The binder covers a largely helical surface of the succinoglycan biosynthesis protein ExoI from Xaviernesmea oryzae, where a hydrophobic patch is bordered by polar and charged side chains.

Target sequence: MHRSVARLLLLSTTLLTEGGQSFSIAHAAAANFDIPQSGLTILTGDSWRIGEQVFRLYGVQSCLRGTAYTDRAGKQQDCGAVSAAVLAAILRDTKPRCSPVAQISRPSSTPLTIIVVCAAHVGSETLDLGSIIITQGFGFAAMNGHGRPVYAPYLAQEMLAQQARAGLWAFPDVPQPNLDAAQ

Starting minibinder, 73 residues: MPKIDNAFEVMMEIRKIARKNGVSFDDFLMTKKGRKWFKKFMKANGMDEDMLELIDDVGDSLDDDDYDLDFAD

Computed backbone of the complex, before any changes:
């Protein structure tokens, strides 16, 4: 639930009024959206593309492509590829609806990166997508440049997944992503 | 004390506890009381000392910044 702001005319949901308190925000280029079931390209365990637009989950860092862990048969597996496949399955099964929380524009890039928080549908519950990925053991809490989590509740969820040996945490050599957080 | 062997289900149980106190799971863990509870819970489940200290370090930075901000909703 959001609350928006106070006075000004730029918000539209509470309301609702009926209809919301809206003053329509004509320049909301990044409105809430449902992740489509086709036309979706998974880039990493925490990012995807729809058309020209790249989306990335807030506060979540997946293991990188080209990093490896050793599976139970003793074979090296690409951790980033596994994480991307898991993200694809979760998006398909939970059909999330996302809210933009930040946007990164690059002068030379057509892919605009939008940072999102997404609500996933699991049974009758609506749950945070980042929380599902992290507690299933296929994502990590992203760290900032001061060694602190971008979003502290995800670190607690990562600790739960680690203690449970969930997902990638079942493998002793899991490649935890190198966050530039004060490392 | 329950053993952590399914992190998603443990998260769902903590979420129920937070709701009884009128807050979300995330908001509960952003408070000093919630972090203290979580640290005790993880210690009882065998979390090593380095990770327990990380909970304290993260909490110290949150408490220095602005504990009373409305985070969510």
């Amino acid at each position: 639930m959001h609350r928006s702001v106070a006075r000004l005319l730029l918000l539209s949901t509470t309301l609702l009024t009926e209809g919301g308190q809206s003053f329509s925000i004509a320049h909301a280029a990044a409105a809430n959206f449902d992740i489509p079931q086709s036309g979706l390209t998974i880039l990493t365990g925490d990012s995807w593309r729809i058309g020209e637009q790249v989306f990335r989950l807030y506060g979540v860092q997946s293991c990188l492509r080209g990093t490896a862990y050793t599976d139970r048969a003793g074979k090296q597996q690409d951790c980033g590829a596994v994480s991307a496949a898991v993200l694809a399955a979760i998006l398909r099964d939970t059909k999330p609806r996302c809210s933009p929380v930040a946007q990164i524009s690059r002068p030379s890039s057509t892919p605009l990166t939008i940072i999102v928080v997404c609500a996933a549908h699991v049974g009758s519950e609506t749950l945070d997508l980042g929380s599902i990925i992290i507690t299933q053991g296929f994502g990590f809490a992203a760290m900032n440049g001061h060694g602190r989590p971008v979003y502290a509740p995800y670190l607690a969820q990562e600790m739960l997944a680690q203690q449970a040996r969930a997902g990638l945490w079942a493998f002793p050599d899991v490649p935890q992503p190198n966050l530039d957080a004060a490392q | 004390m329950p053993k952590i062997d399914n992190a998603f289900e443990v998260m769902m149980e903590i979420r129920k506890i937070a709701r009884k106190n009128g807050v979300s799971f995330d908001d509960f863990l952003m408070t000093k009381k919630g972090r203290k509870w979580f640290k005790k819970f993880m210690k009882a489940n065998g979390m090593d000392e380095d990770m327990l200290e990380l909970i304290d370090d993260v909490g110290d930075s949150l408490d220095d910044d602005d504990y009373d901000l409305d985070f969510a909703d």

The target's Ala156, Met159 and Leu160 form the middle of the patch, with Gln163 beside them. Glu125 and Leu127 lie on a strand at one edge, Tyr151 and Pro153 at another. Residues numbered above 100 always belong to the target. All structures and binding changes here are computed predictions, not measurements.

## Mutant R15K/L29F/I55A

Introducing R15K/L29F/I55A into the starting binder greatly decreases its predicted affinity. In the first helix, Lys15 keeps the charge of Arg15 but loses its salt bridge to Glu125. Phe29, in the second helix, reaches Ala152, Pro153 and Ala156, where leucine only grazed Ala156, and Ala55 still meets Met159. The pose shifts. The lost bridge may outweigh the added packing, but the three edits cannot be separated.

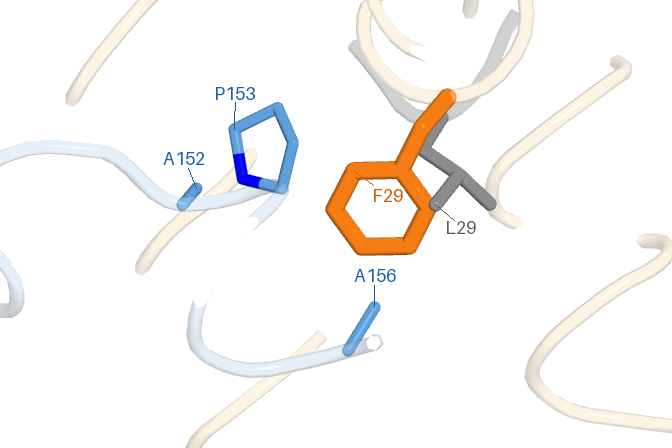
L29F beside the target's Ala152, Pro153 and Ala156, with the old side chain gray, the new one orange and target residues blue. Only one of the repeated predictions is pictured each time, with dashes for its possible hydrogen bonds; the text follows the consensus of the predictions, so the two can differ.

## Mutant N6E/R15L/R19K

The binder is altered by N6E/R15L/R19K, and its predicted grip is much loosened. No reliable pose emerges. In the working design, still the starting sequence, Asn6 only brushes Ala164 and Arg19 has no steady partner. Suspicion therefore falls on Leu15, whose hydrocarbon side chain cannot pair with Glu125.

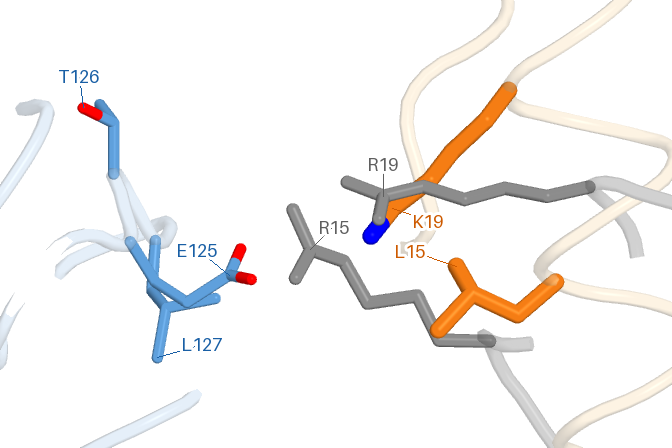
R15L and R19K, laid onto the earlier pose, near the target's Glu125, Thr126 and Leu127.

## Mutant I4Y/M12E/D65N

When you put I4Y/M12E/D65N into the binder, predicted affinity falls steeply, and the binder cannot be placed with confidence. Ile4, in a loop, ordinarily rests against Leu160, Gln163 and Ala164, while Met12 lies on Glu125 and Leu127. Tyrosine may crowd the first site, and glutamate may repel Glu125 at the second. Losing Asp65, which skims Arg148, could also contribute.

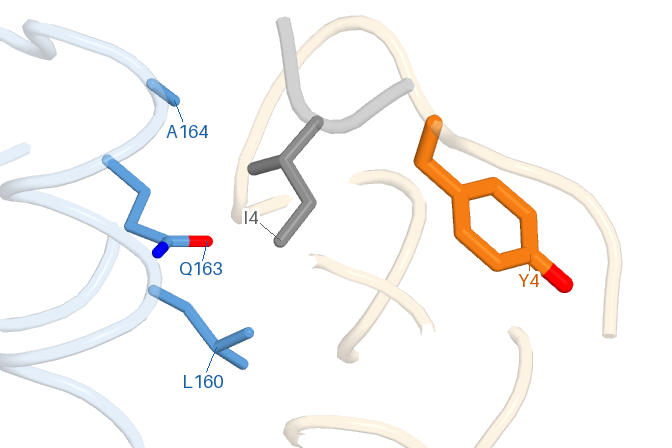
I4Y beside the target's Leu160, Gln163 and Ala164.

## Mutant R15N/F38L/D73Q

Under R15N/F38L/D73Q, predicted affinity goes down sharply. Asn15 meets Leu127 but trades the Glu125 salt bridge for a hydrogen bond. In the third helix, Leu38 keeps Phe38's contact with Leu160 and gives up Ala156; residue 73 has no steady contact either way. The pose shifts, and the binder's Asn45 loses its backbone hydrogen bond to Gln163. Shortening two interface side chains plausibly unsettles the fit.

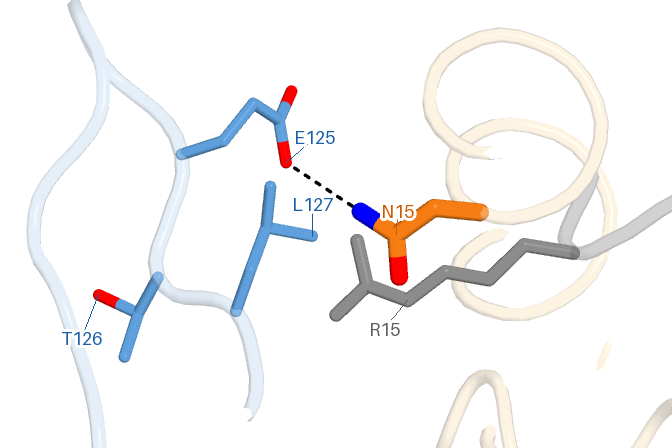
R15N beside the target's Glu125, Thr126 and Leu127.

## Mutant D65N

The single edit D65N is predicted to be strongly destabilizing for binding. Asp65, in the binder's tail, lightly touches Arg148, whereas Asn65 holds no steady contact. Elsewhere, the binder's Asp26 stops packing against Tyr151 and Leu29 gains Pro153. Lost attraction to the arginine is a possible cause, although so faint a contact hardly explains the size of the drop.

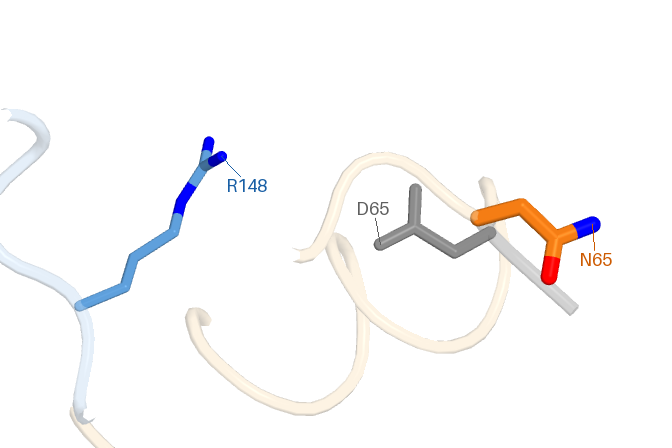
D65N near the target's Arg148.

## Mutant F8D/F25N/S61A

Introducing F8D/F25N/S61A greatly decreases computed affinity and leaves the pose uncertain. In the working design, Phe8 covers Leu127, Phe25 lies against Gln157 and Ser61 meets Arg148. Replacing two rings with small polar groups probably removes packing surface, and aspartate is a poor partner for leucine, but no edit is isolated.

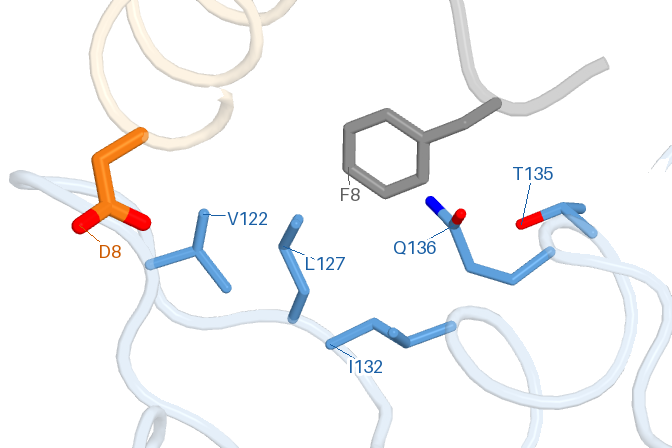
F8D, laid onto the earlier pose, among the target's Val122, Leu127, Ile132, Thr135 and Gln136.

## Mutant F25N/M30Q/L54Y

Altering the binder by F25N/M30Q/L54Y severely loosens its modelled grip. Asn25 leaves Gln157, Gln30 only skims the Pro153 that methionine covered, and Tyr54, in the fourth helix, keeps Leu155 but loses Met159. In the shifted pose, the binder's Asp26 also loses its hydrogen bond to Tyr151. The polar replacements seem to unseat the second helix.

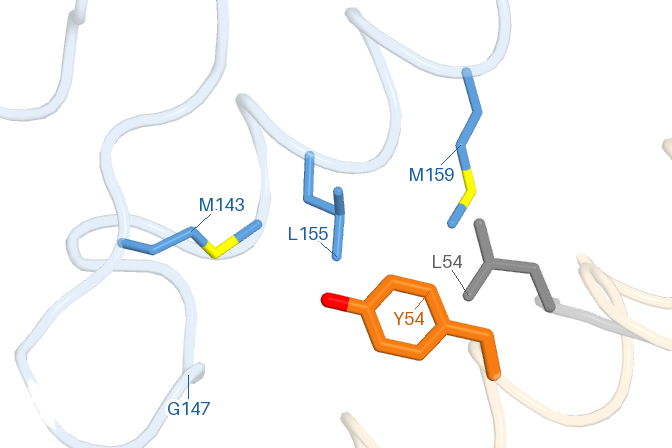
L54Y with the target's Met143, Gly147, Leu155 and Met159.

## Mutant A44K

When you put A44K into the binder, predicted affinity rises. Neither alanine nor lysine at this third-helix position makes a steady contact with the target, so the contacts do not explain the gain. A44K is carried forward into the working design.

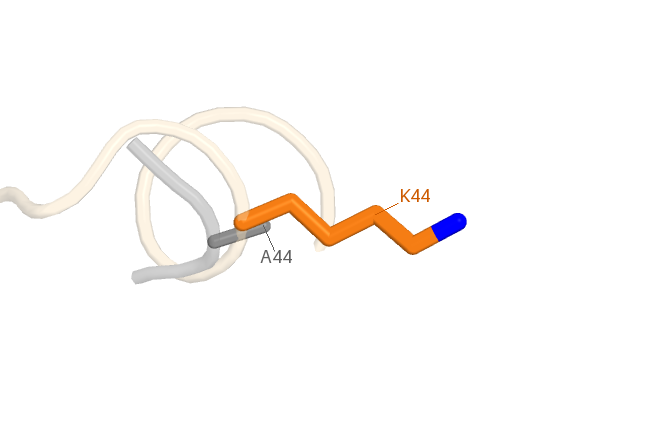
A44K, with no target residue close enough to draw.

## Mutant F38L

Under F38L alone, predicted affinity goes far below that of the new working design. Phe38 spans Ala156 and Leu160, but Leu38 holds neither. As the pose shifts, the binder's Met11 and Leu29 move onto Leu160, while Ile4 loses Leu160 and Gln163. Hydrophobic character alone seems insufficient here; the ring's reach and flat face probably matter.

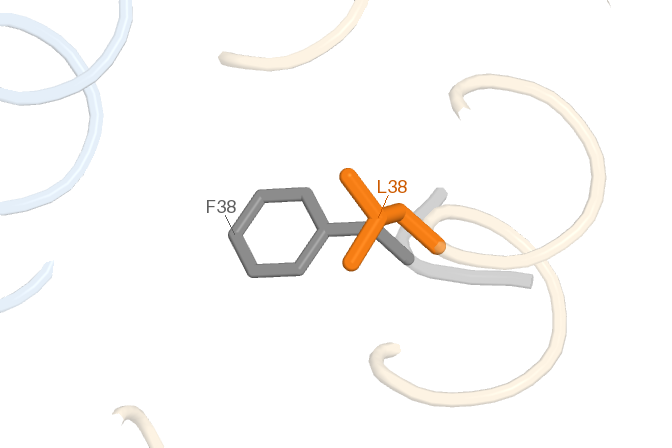
F38L, with the old binder laid onto the new pose and no target residue close enough to draw.

## Mutant I4E/D5E/L62Y

For I4E/D5E/L62Y, the computed verdict is a large destabilization of binding, with no dependable pose. Asp5 and Leu62 ordinarily just graze Ala164 and Ala152, respectively, whereas Ile4 sits against Leu160, Gln163 and Ala164. A carboxylate on that largely nonpolar spot is a likely liability, though the other edits may share the blame.

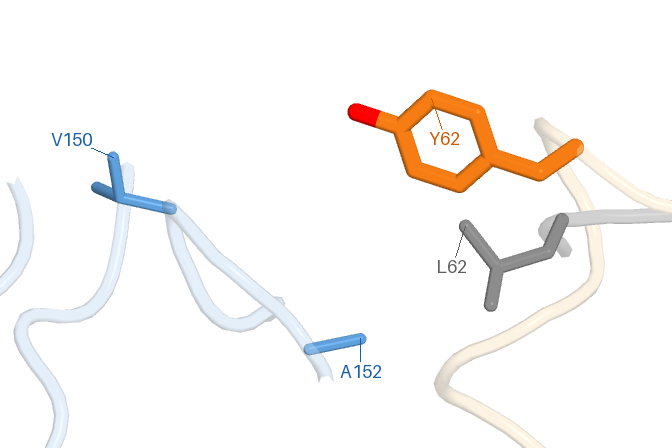
L62Y, laid onto the earlier pose, near the target's Val150 and Ala152.

## Mutant Y67F

Introducing Y67F sharply decreases predicted affinity. The edit removes one hydroxyl from the binder's tail, and neither ring has a steady target contact. The binder's Ile14 loses a contact with Leu160, but nothing at the edited site accounts for the result.

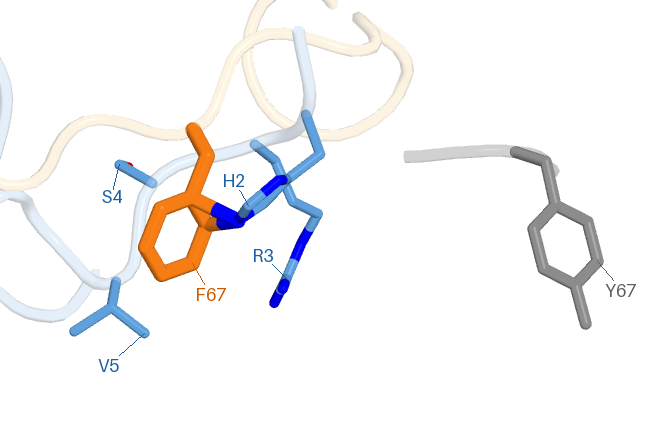
Y67F, with the old binder laid onto the new pose, near the target's His2, Arg3, Ser4 and Val5.

## Mutant M11A/G34F/N45G

The binder is altered by M11A/G34F/N45G, and its predicted grip is tightened. Ala11 gives up methionine's packing against Ser131, Thr135 and Gln157, only brushing Thr135 and Leu160. Phe34 adds a light touch on Ala156. Gly45 retains the hydrogen bond to Gln163, a backbone contact that survives removal of the side chain.

The pose shifts, bringing the binder's Leu29 onto Gln157, Phe38 onto Met159 and Met42 into a backbone hydrogen bond with Gln163. Its Ile4 and Ile14 leave Leu160. Arg15 now lies against Leu127, and Arg19 takes over the salt bridge to Glu125. The gain may come from this reseating, with no single edit to credit. All three join A44K in the working design.

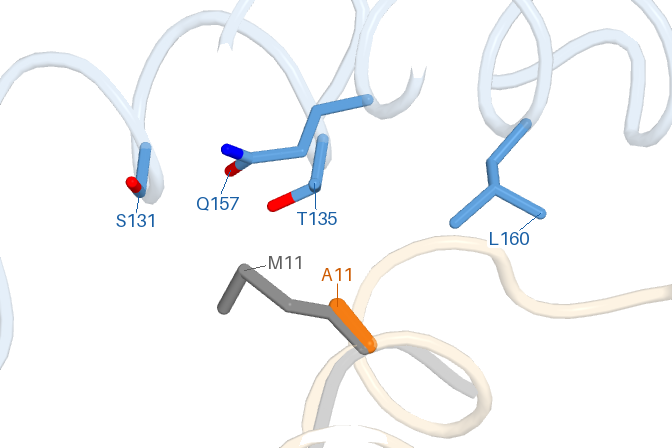
M11A among the target's Ser131, Thr135, Gln157 and Leu160.

## Mutant M12I/N21R/F38L

When you put M12I/N21R/F38L into this working design, predicted affinity falls heavily and no trustworthy pose remains. Asn21 has no steady contact to lose, but Met12 covers Glu125 and Leu127, and Phe38 now spans Ala156, Met159 and Leu160. Given its earlier behavior, F38L is the leading suspect; branched isoleucine may also fit poorly in place of flexible methionine.

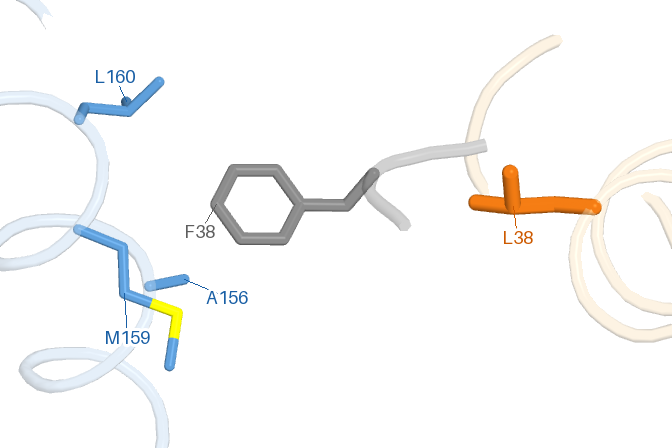
F38L, laid onto the earlier pose, against the target's Ala156, Met159 and Leu160.

## Mutant R15N

Under R15N, expected affinity goes down sharply, and the binder's placement becomes uncertain. Arg15 no longer bridges to Glu125 in the working design, so that bond cannot be the explanation. Arginine's long side chain, lying against Leu127, may supply packing that asparagine cannot, and its charge may still suit this acidic edge.

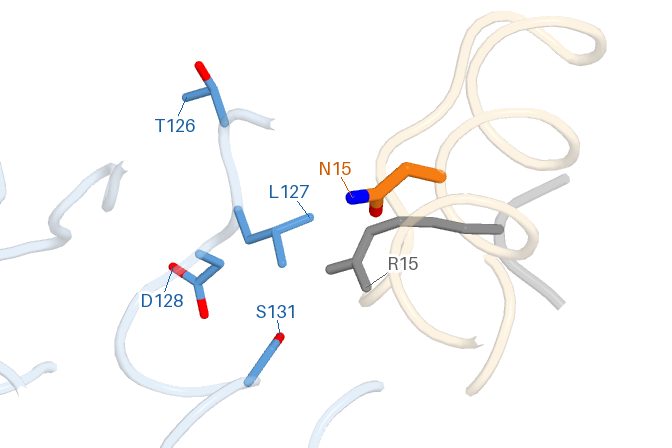
R15N, laid onto the earlier pose, near the target's Thr126, Leu127, Asp128 and Ser131.

## Mutant F38L in the revised background

Made alone in the current working design, F38L is predicted to be strongly destabilizing for binding, and yields no reliable pose. Leucine presumably cannot cover Ala156, Met159 and Leu160 as the ring does. The nearby Phe34 of the binder does not rescue it.

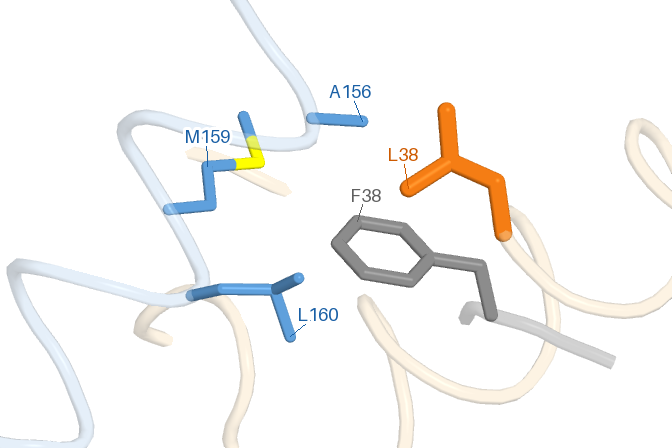
F38L, laid onto the earlier pose, beside the target's Ala156, Met159 and Leu160.

## Mutant R35Q

Introducing R35Q greatly decreases modelled affinity, and the binder adopts a different pose. Neither Arg35 nor Gln35, in the third helix, steadily touches the target. An effect on the binder's own fold or charge is possible, but the contacts offer no explanation.

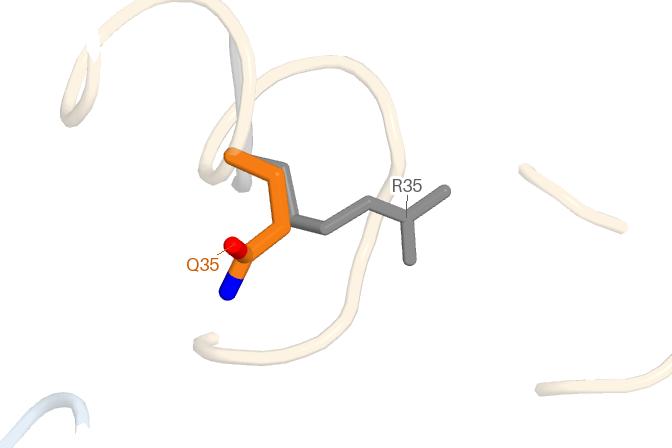
R35Q, with no target residue close enough to draw.

## Mutant M12L/F25T/S61A

Altering the binder by M12L/F25T/S61A leaves its predicted grip far looser and its pose unresolved. Ser61 by now only grazes Arg148, whereas Met12 lies on Glu125 and Leu127, and Phe25 on Gln157. Threonine offers less surface than phenylalanine and suits helices less well, a plausible cause that this combination cannot isolate.

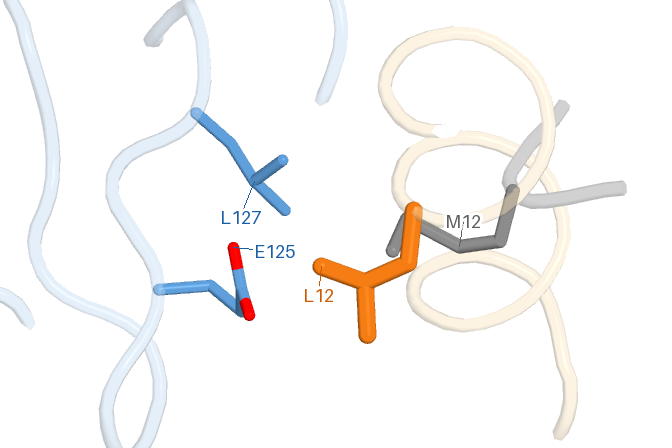
M12L beside the target's Glu125 and Leu127.

## The design and its surface

The best design overall carries M11A/G34F/A44K/N45G and has a confidently predicted interface.

Final sequence: MPKIDNAFEVAMEIRKIARKNGVSFDDFLMTKKFRKWFKKFMKKGGMDEDMLELIDDVGDSLDDDDYDLDFAD

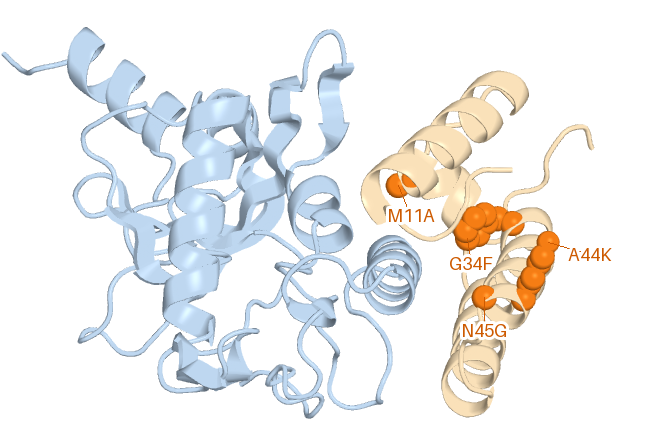
The final complex, with the target pale blue, the binder pale orange and side chains that differ from the start as orange spheres.

The predictions favor a binder that lays a broad hydrophobic ring, Phe38, across Ala156, Met159 and Leu160; leucine there fares badly in every setting tried. The binder's Ala7 and Val10 help cover Leu160, while Met42, Met47, Met51 and Ile55 surround Met159. Backbone hydrogen bonds link positions 42 and 45 to Gln163, and small residues suffice at 11 and 45, at least together with Phe34.

At the strand edge, the favored arrangement puts Phe8, Met12 and Arg15 against Leu127, with an arginine paired to Glu125. At the other edge, Asp26 hydrogen-bonds to Tyr151, while nonpolar Phe25, Leu29 and Met30 cover Pro153 and Gln157.

The predictions argue against shortening Phe38 or Arg15. They also discourage acidic or small polar residues at 4, 8, 12 and 25, although that evidence comes only from combined edits. The binder's Arg35, Lys44, Asp65 and Tyr67 are best retained too, since each affects predicted binding despite little or no contact with the target.